Interviewer: This site on the Fe(2+)-requiring acireductone dioxygenase of Owenia fusiformis mixes greasy side chains with charges and exposed backbone, across loops, a helix and a strand. How does a nanobody satisfy them together? Both chains are numbered sequentially, without antibody numbering.

The target: MVKAWYLGSDLYQKDSNDVLTPEEITKKTGVQIFKMDVDSYKDDSRFKSVIEEKKLFFSDVYNNPADCTEEQVKFFLKEHIHEDDEVRLVLDGACCMDVRDKDDKWIRLRVTKGDMVVLPPGLYHRGLIDEYLQMLRMFENKELWVAVYRPAADDNIVHKKYLESRRAIEAN

The starting nanobody: QVQLVESGGGLVRTGGSLRLSCAASGSTFFLKIMKWYRQAPGLQREWIATIFWGGSVSYASSVEGRFTGSRENEETVYLYLNNLEPEDTAVYYCEVLIIAEIKTYWGQGTQVTVSS

Folding the sequences together gives this model.
Amino acid sequence: MVKAWYLGSDLYQKDSNDVLTPEEITKKTGVQIFKMDVDSYKDDSRFKSVIEEKKLFFSDVYNNPADCTEEQVKFFLKEHIHEDDEVRLVLDGACCMDVRDKDDKWIRLRVTKGDMVVLPPGLYHRGLIDEYLQMLRMFENKELWVAVYRPAADDNIVHKKYLESRRAIEAN
Amino acid sequence: QVQLVESGGGLVRTGGSLRLSCAASGSTFFLKIMKWYRQAPGLQREWIATIFWGGSVSYASSVEGRFTGSRENEETVYLYLNNLEPEDTAVYYCEVLIIAEIKTYWGQGTQVTVSS
């Protein structure tokens, strides 16, 4: 039940009626979307497959900061990539995750309890703190989990490979 | 141009209750995170509650269980102060964070005085 829509010139409007389907989101961005039962997700075969394929044997639980300062909001809004898959499951609450499509347009994903998202390596994204959030984060190697920020990431090889993969899919 | 107006302060006896309100106007952006702080004489300003845009509320441990925050609409939030003690005496301030601007604005505060 991830809701998604393009952001126009007004980046902070209410939900749009012009929503994208999970299939459209995946085709446009490579983001994978699953709905899980938060009480039994470890038994879900789709969850197990993602963990095994991406070797995600380390995890933690992240909570949005309770005092939610201007600096914390600004920090999460910094557009960046990772060189590894970003795998997140919302255990409680909600957030927005903004992702770029191949034409550098923002798509906003509203992610709520039970939603699991997999962001591919090299995808530009940012996070919006607008609600209480408890989120499971999964890693292959937490020590190597780093952000590469825009504009420096424009020249990053993983980002360039991501863009090539999107153009190849569109051409097919 | 953004204006915040707090109200509802006053003098109350120990064990009493008050409802504070904060109205933020002058912004066309909807995503507002509203927070309550308090400052007693000679002390630093203390964060006490965050009312997120979606309506969930986080509390400082010092007030959890006694204070309740809520959002009425895009512009207005409340803070219900219950089981007040003399140490709750302070000026209570509202802050709004307008996410689109990544900018905060402050109200002038409302005095709460708790007598024994």

Designer: Every structure and binding effect here is computed, and none is measured. Each variant is compared with the reference, the best design so far, and substitutions always refer to the binder.

Interviewer: Does the variant with F52I and L97Y bind less well than the starting design?

Designer: Yes, far less well by prediction. Originally, F52 in CDR2 lies against target C68 and D130 to Y132, and L97 in CDR3 against target E70 and V73. The variant has no reliable placement, and either substitution could be responsible.

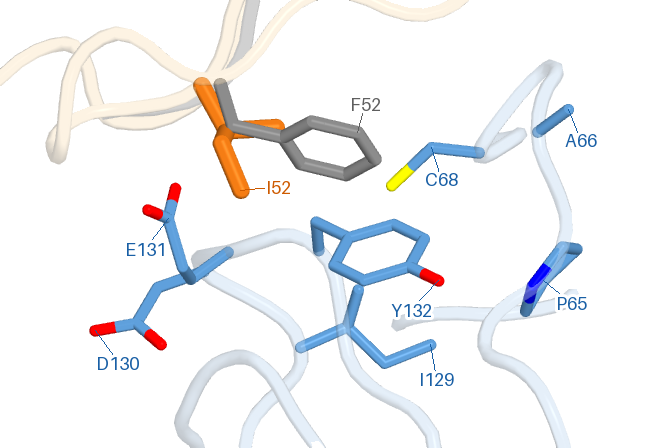
F52I overlaid on the earlier pose near target C68 and Y132, with the old side chain gray, the new one orange and target residues blue. Here and below, any dashes link polar atoms that lie close in one sampled model; some don't hold up in repeat predictions, and the text doesn't count them.

Interviewer: Does T104H make the binder stickier?

Designer: No, much less sticky in the prediction. T104 in CDR3 hydrogen-bonds to target E70, and with histidine no dependable complex emerges. The ring may be too bulky to replace that small hydroxyl-bearing side chain.

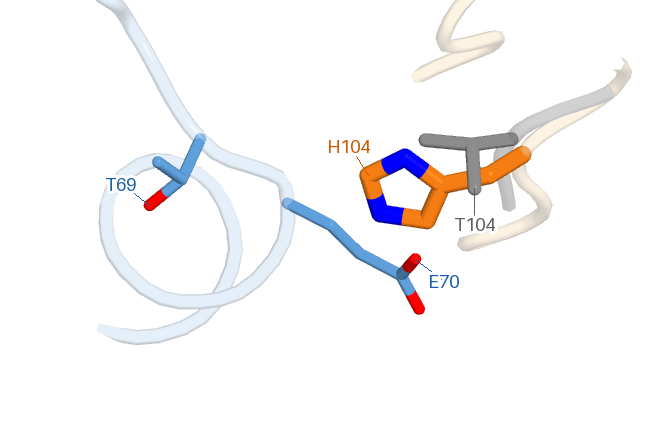
T104H overlaid on the earlier pose beside target T69 and E70.

Interviewer: Do F30Y and L31P together improve or spoil binding?

Designer: They improve predicted binding and become the reference. In CDR1, position 30 moves from target K14 to Y12, which position 31 still touches. Binder I33 gains target D130, and binder I102 gains target L11 and V73. That may outweigh losing binder S56's hydrogen bonds and binder E74's salt bridge to target K14, though neither substitution earns separate credit.

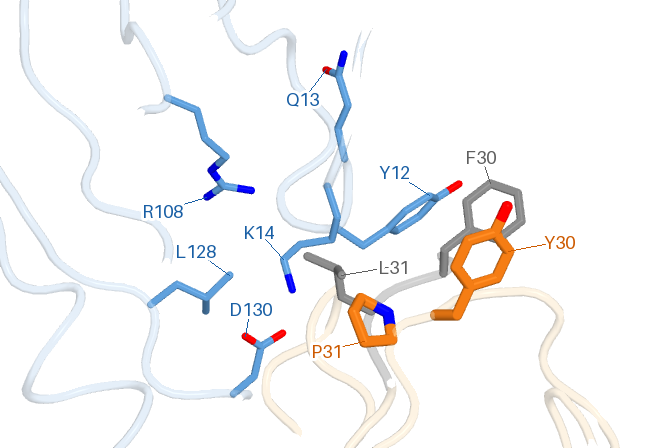
F30Y and L31P near target Y12, K14 and D130.

Interviewer: Is P31L with L97Y worth pursuing?

Designer: No, it is predicted to bind far worse. The reference has P31 against target Y12 and L97 against target E70, whereas the variant's position is uncertain. The starting design accommodates L31, so I suspect the bulky Y97, although it never appears alone.

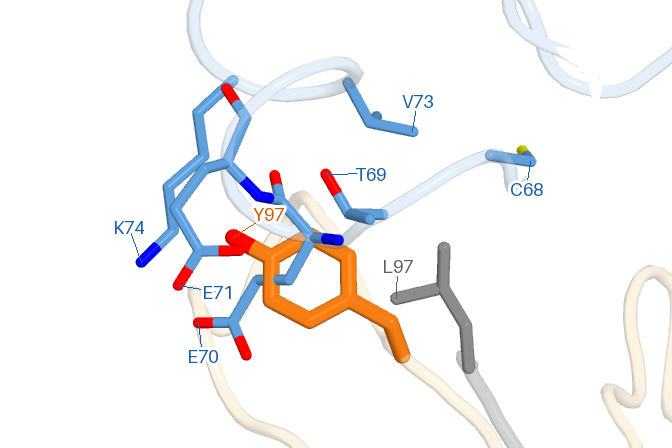
L97Y overlaid on the earlier pose near target E70 and V73.

Interviewer: Summarise the consequence of Y30H with S56T.

Designer: Greatly reduced predicted binding. Binder Y30 rests on target Y12, and S56 in CDR2 only grazes target Y132. The variant has no trustworthy pose, so the contacts cannot explain the loss.

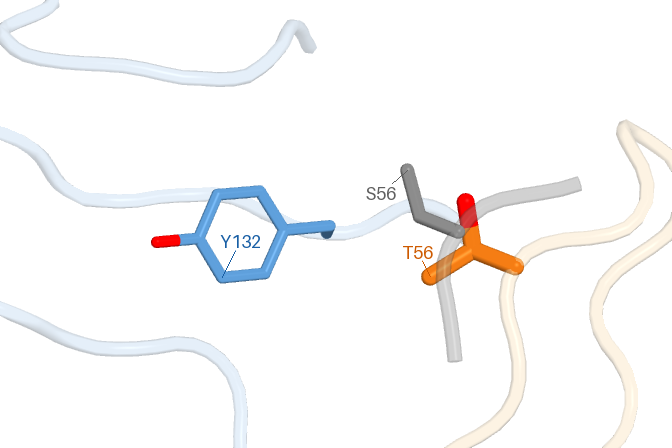
S56T beside target Y132.

Interviewer: Does the variant with I99V and I102V bind less well than the reference?

Designer: Yes, far less well, as modelled. In CDR3, position 99 trades target V73 and D130 for L128, while position 102 keeps target V73 and K74 but loses L11. Binder L97 gains target V73, yet the shorter valines probably fill this largely hydrophobic patch less completely.

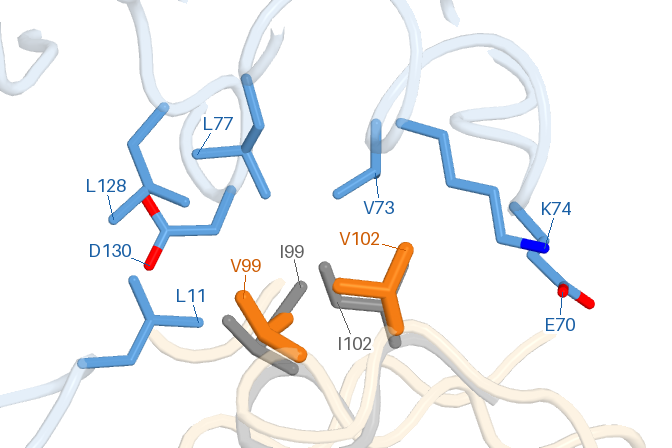
I99V and I102V among target L11, V73, K74 and L128.

Interviewer: Does S56H make the binder stickier?

Designer: No, it is predicted to be less sticky. Histidine settles against target Y132, which serine only brushes, so the contacts don't account for the decline.

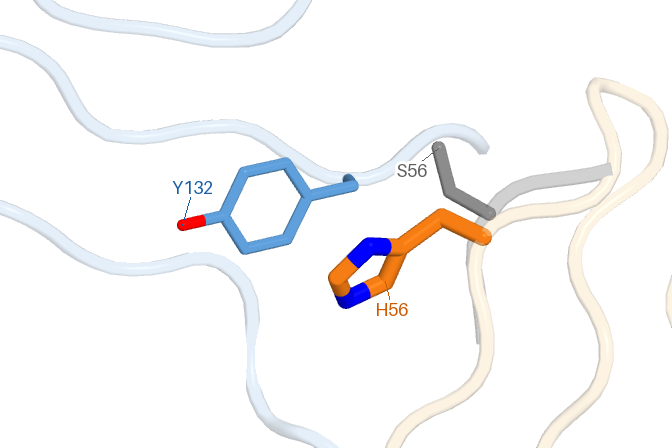
S56H beside target Y132.

Interviewer: Do S58G and I99P improve or spoil binding?

Designer: They spoil it badly in the prediction. Position 58 in CDR2 nearly lets go of target A66, and position 99 keeps target V73 but exchanges D130 for L128. Binder K35 loses its hydrogen bond to target D67's backbone, and binder I102 loses target L11 and V73. Glycine's freedom or proline's constraint may disturb the loops.

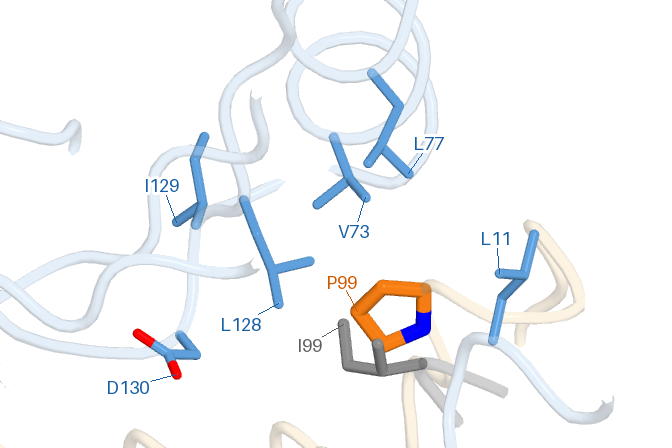
I99P near target V73, L128 and D130.

Interviewer: Is F52W worth pursuing?

Designer: Yes, it is predicted to bind better and becomes the reference. Tryptophan keeps phenylalanine's contacts and adds target A66 and I129, so its broader ring probably bridges these target loops more fully. Binder G54 gains a backbone hydrogen bond to target E131. Binder S56 gains target Y132, and binder P31 picks up target D130 as binder I99 releases it.

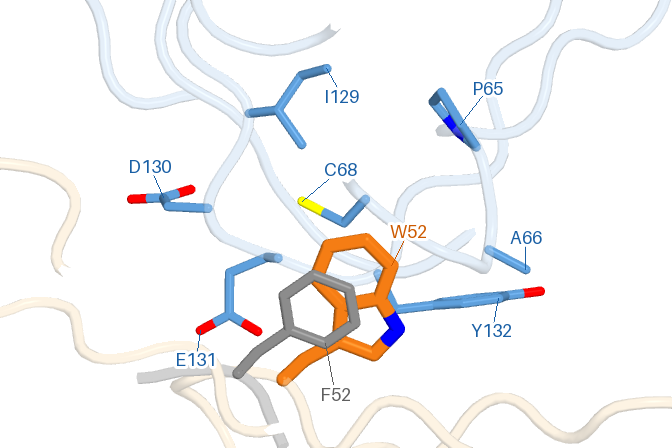
F52W among target A66, C68 and I129 to Y132.

Interviewer: Summarise the consequence of W52R.

Designer: Sharply reduced predicted binding. The nanobody adopts another pose, with arginine hydrogen-bonding to target E143's backbone and touching target L144 and V146. Despite the acidic residues around the original spot, a flexible cation apparently cannot replace the aromatic face.

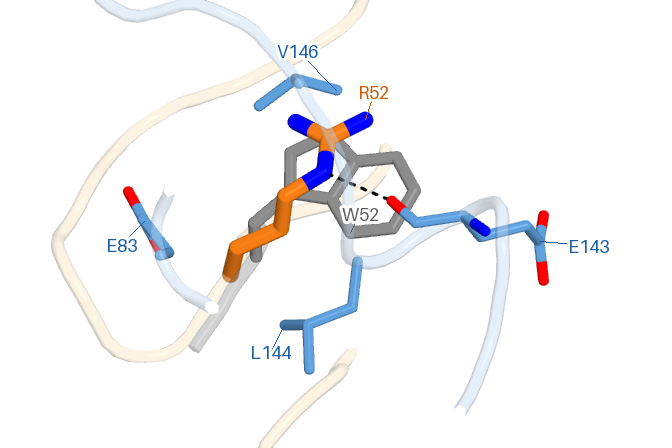
W52R near target E143, L144 and V146, with the old binder overlaid on the new pose.

Interviewer: Does the variant with I33Y and G54D bind less well than the reference?

Designer: Yes, far less well by prediction, with no credible pose. In the reference, I33 in CDR1 touches target D130, and G54's backbone bonds to target E131. Tyrosine could crowd the interface, or aspartate could repel those acids.

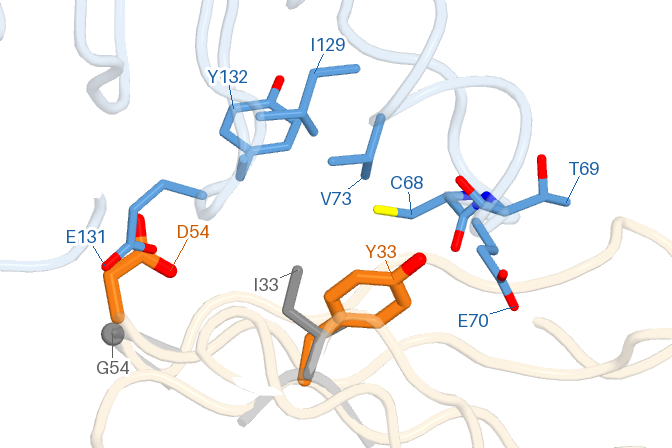
I33Y and G54D overlaid on the earlier pose near target C68, E131 and Y132.

Interviewer: Do F29G and S56H make the binder stickier?

Designer: Yes, stickier in the prediction, and both enter the reference. F29 in CDR1 has no consistent target contact, and glycine merely skims target K14. Position 56 stays against target Y132. Binder K35 adds packing with target D67, and binder I99 regains target D130 as W52 loses it. Since S56H alone lowers predicted binding in the F52 background, the gain may come from F29G or from histidine's changed surroundings.

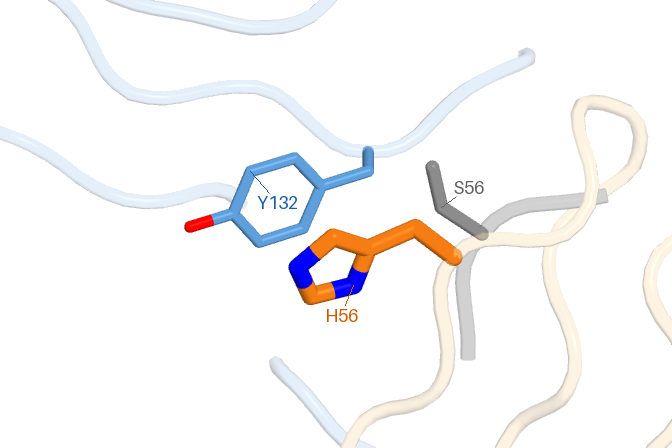
S56H next to target Y132.

Interviewer: Does I102D improve or spoil binding?

Designer: It spoils predicted binding severely. Aspartate forms a salt bridge with target K74, but gives up target L11, V73 and L77 and approaches the like-charged target E70. Contacts also shift elsewhere, with binder Y30 leaving target Y12 and K14. The salt bridge seems poor compensation for hydrophobic packing.

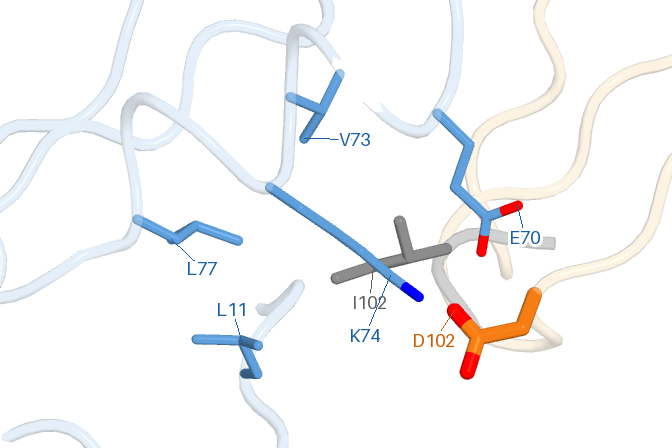
I102D among target L11, E70, V73, K74 and L77.

Interviewer: Is Y30L with L97D worth pursuing?

Designer: No, predicted binding is far worse, and the complex is uncertain. The pair removes the ring lying on target Y12 and K14 and puts an acid where leucine meets target E70. Lost packing and repulsion are both plausible causes.

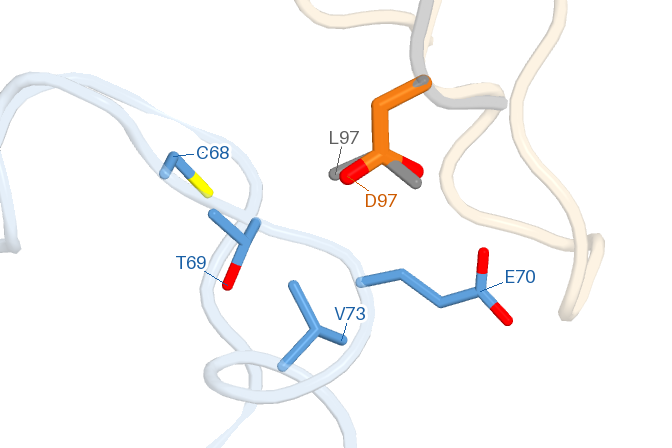
L97D overlaid on the earlier pose near target E70 and V73.

Interviewer: Summarise the consequence of G54R.

Designer: Much weaker predicted binding. Glycine's backbone hydrogen bond to target E131 disappears, and arginine lands near target R110. Like charges probably repel, and this loop may also need glycine's flexibility.

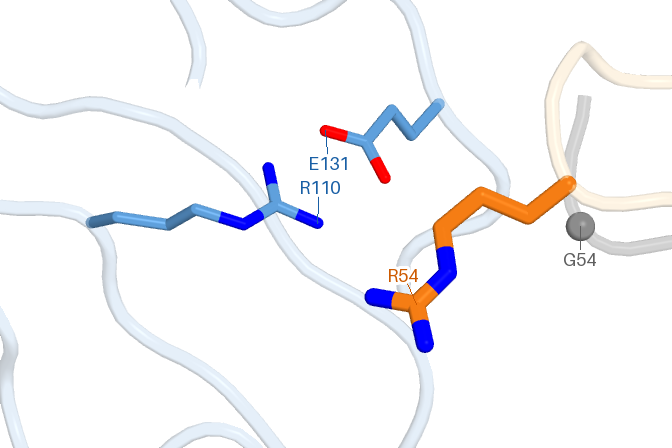
G54R near target R110 and E131.

Interviewer: Does the variant with Y30W and I102R bind less well than the reference?

Designer: Yes, it is expected to bind far less well, and it has no convincing placement. Tryptophan may be too large against target Y12 and K14, or arginine may suit the greasy patch beside target K74 less well than isoleucine does.

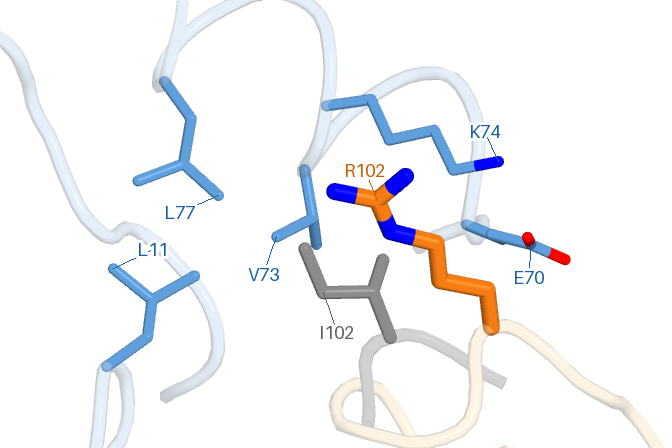
I102R near target L11, V73, K74 and L77.

Interviewer: Do K35I and G54M make the binder stickier?

Designer: No, much less sticky as computed, with no settled pose. K35 in CDR1 hydrogen-bonds to the backbone of target D67 and C68, which isoleucine's side chain cannot do. Methionine might separately disturb G54's backbone bond to target E131.

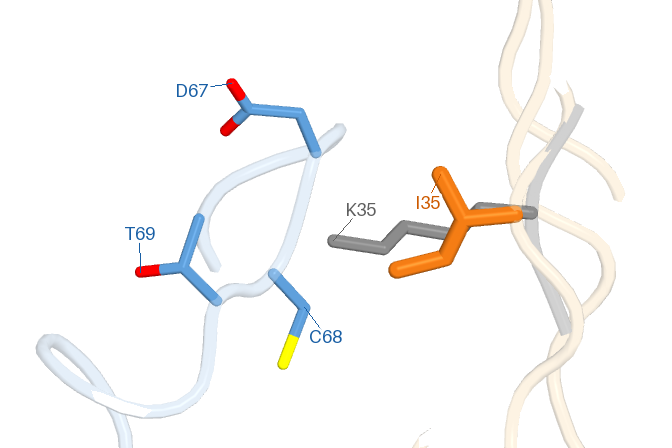
K35I overlaid on the earlier pose near target D67, C68 and T69.

Interviewer: Which design comes out best?

Designer: The one carrying F29G, F30Y, L31P, F52W and S56H. It has a confidently modelled interface and is predicted to bind far better than the starting design.

Its sequence: QVQLVESGGGLVRTGGSLRLSCAASGSTGYPKIMKWYRQAPGLQREWIATIWWGGHVSYASSVEGRFTGSRENEETVYLYLNNLEPEDTAVYYCEVLIIAEIKTYWGQGTQVTVSS

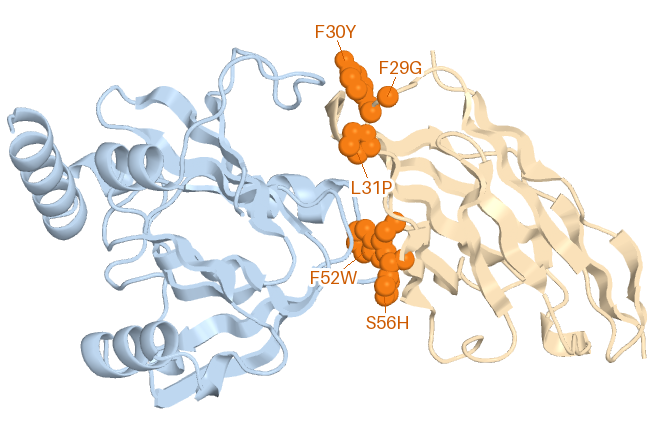
The whole final complex, with the target pale blue, the binder pale orange and side chains that differ from the start as orange spheres.

Interviewer: What does this target want from a binder?

Designer: The predictions favor a broad aromatic at binder position 52, against target C68, I129, E131 and Y132, and isoleucine at 102, against target L11, V73, K74 and L77. They favor glycine at 54, bonding through its backbone to target E131, and threonine at 104, bonding to target E70.

Support for other binder positions comes from paired substitutions and is less certain. It points to Y30 and P31 over target Y12, aliphatic L97 and I99, and K35 reaching the backbone of target D67 and C68. H56 helps only as part of a combination, if at all.

The predictions argue against shortening the CDR3 isoleucines together, putting histidine at 104, or introducing arginine at 52 or 54 or aspartate at 102, even where an opposite charge lies nearby.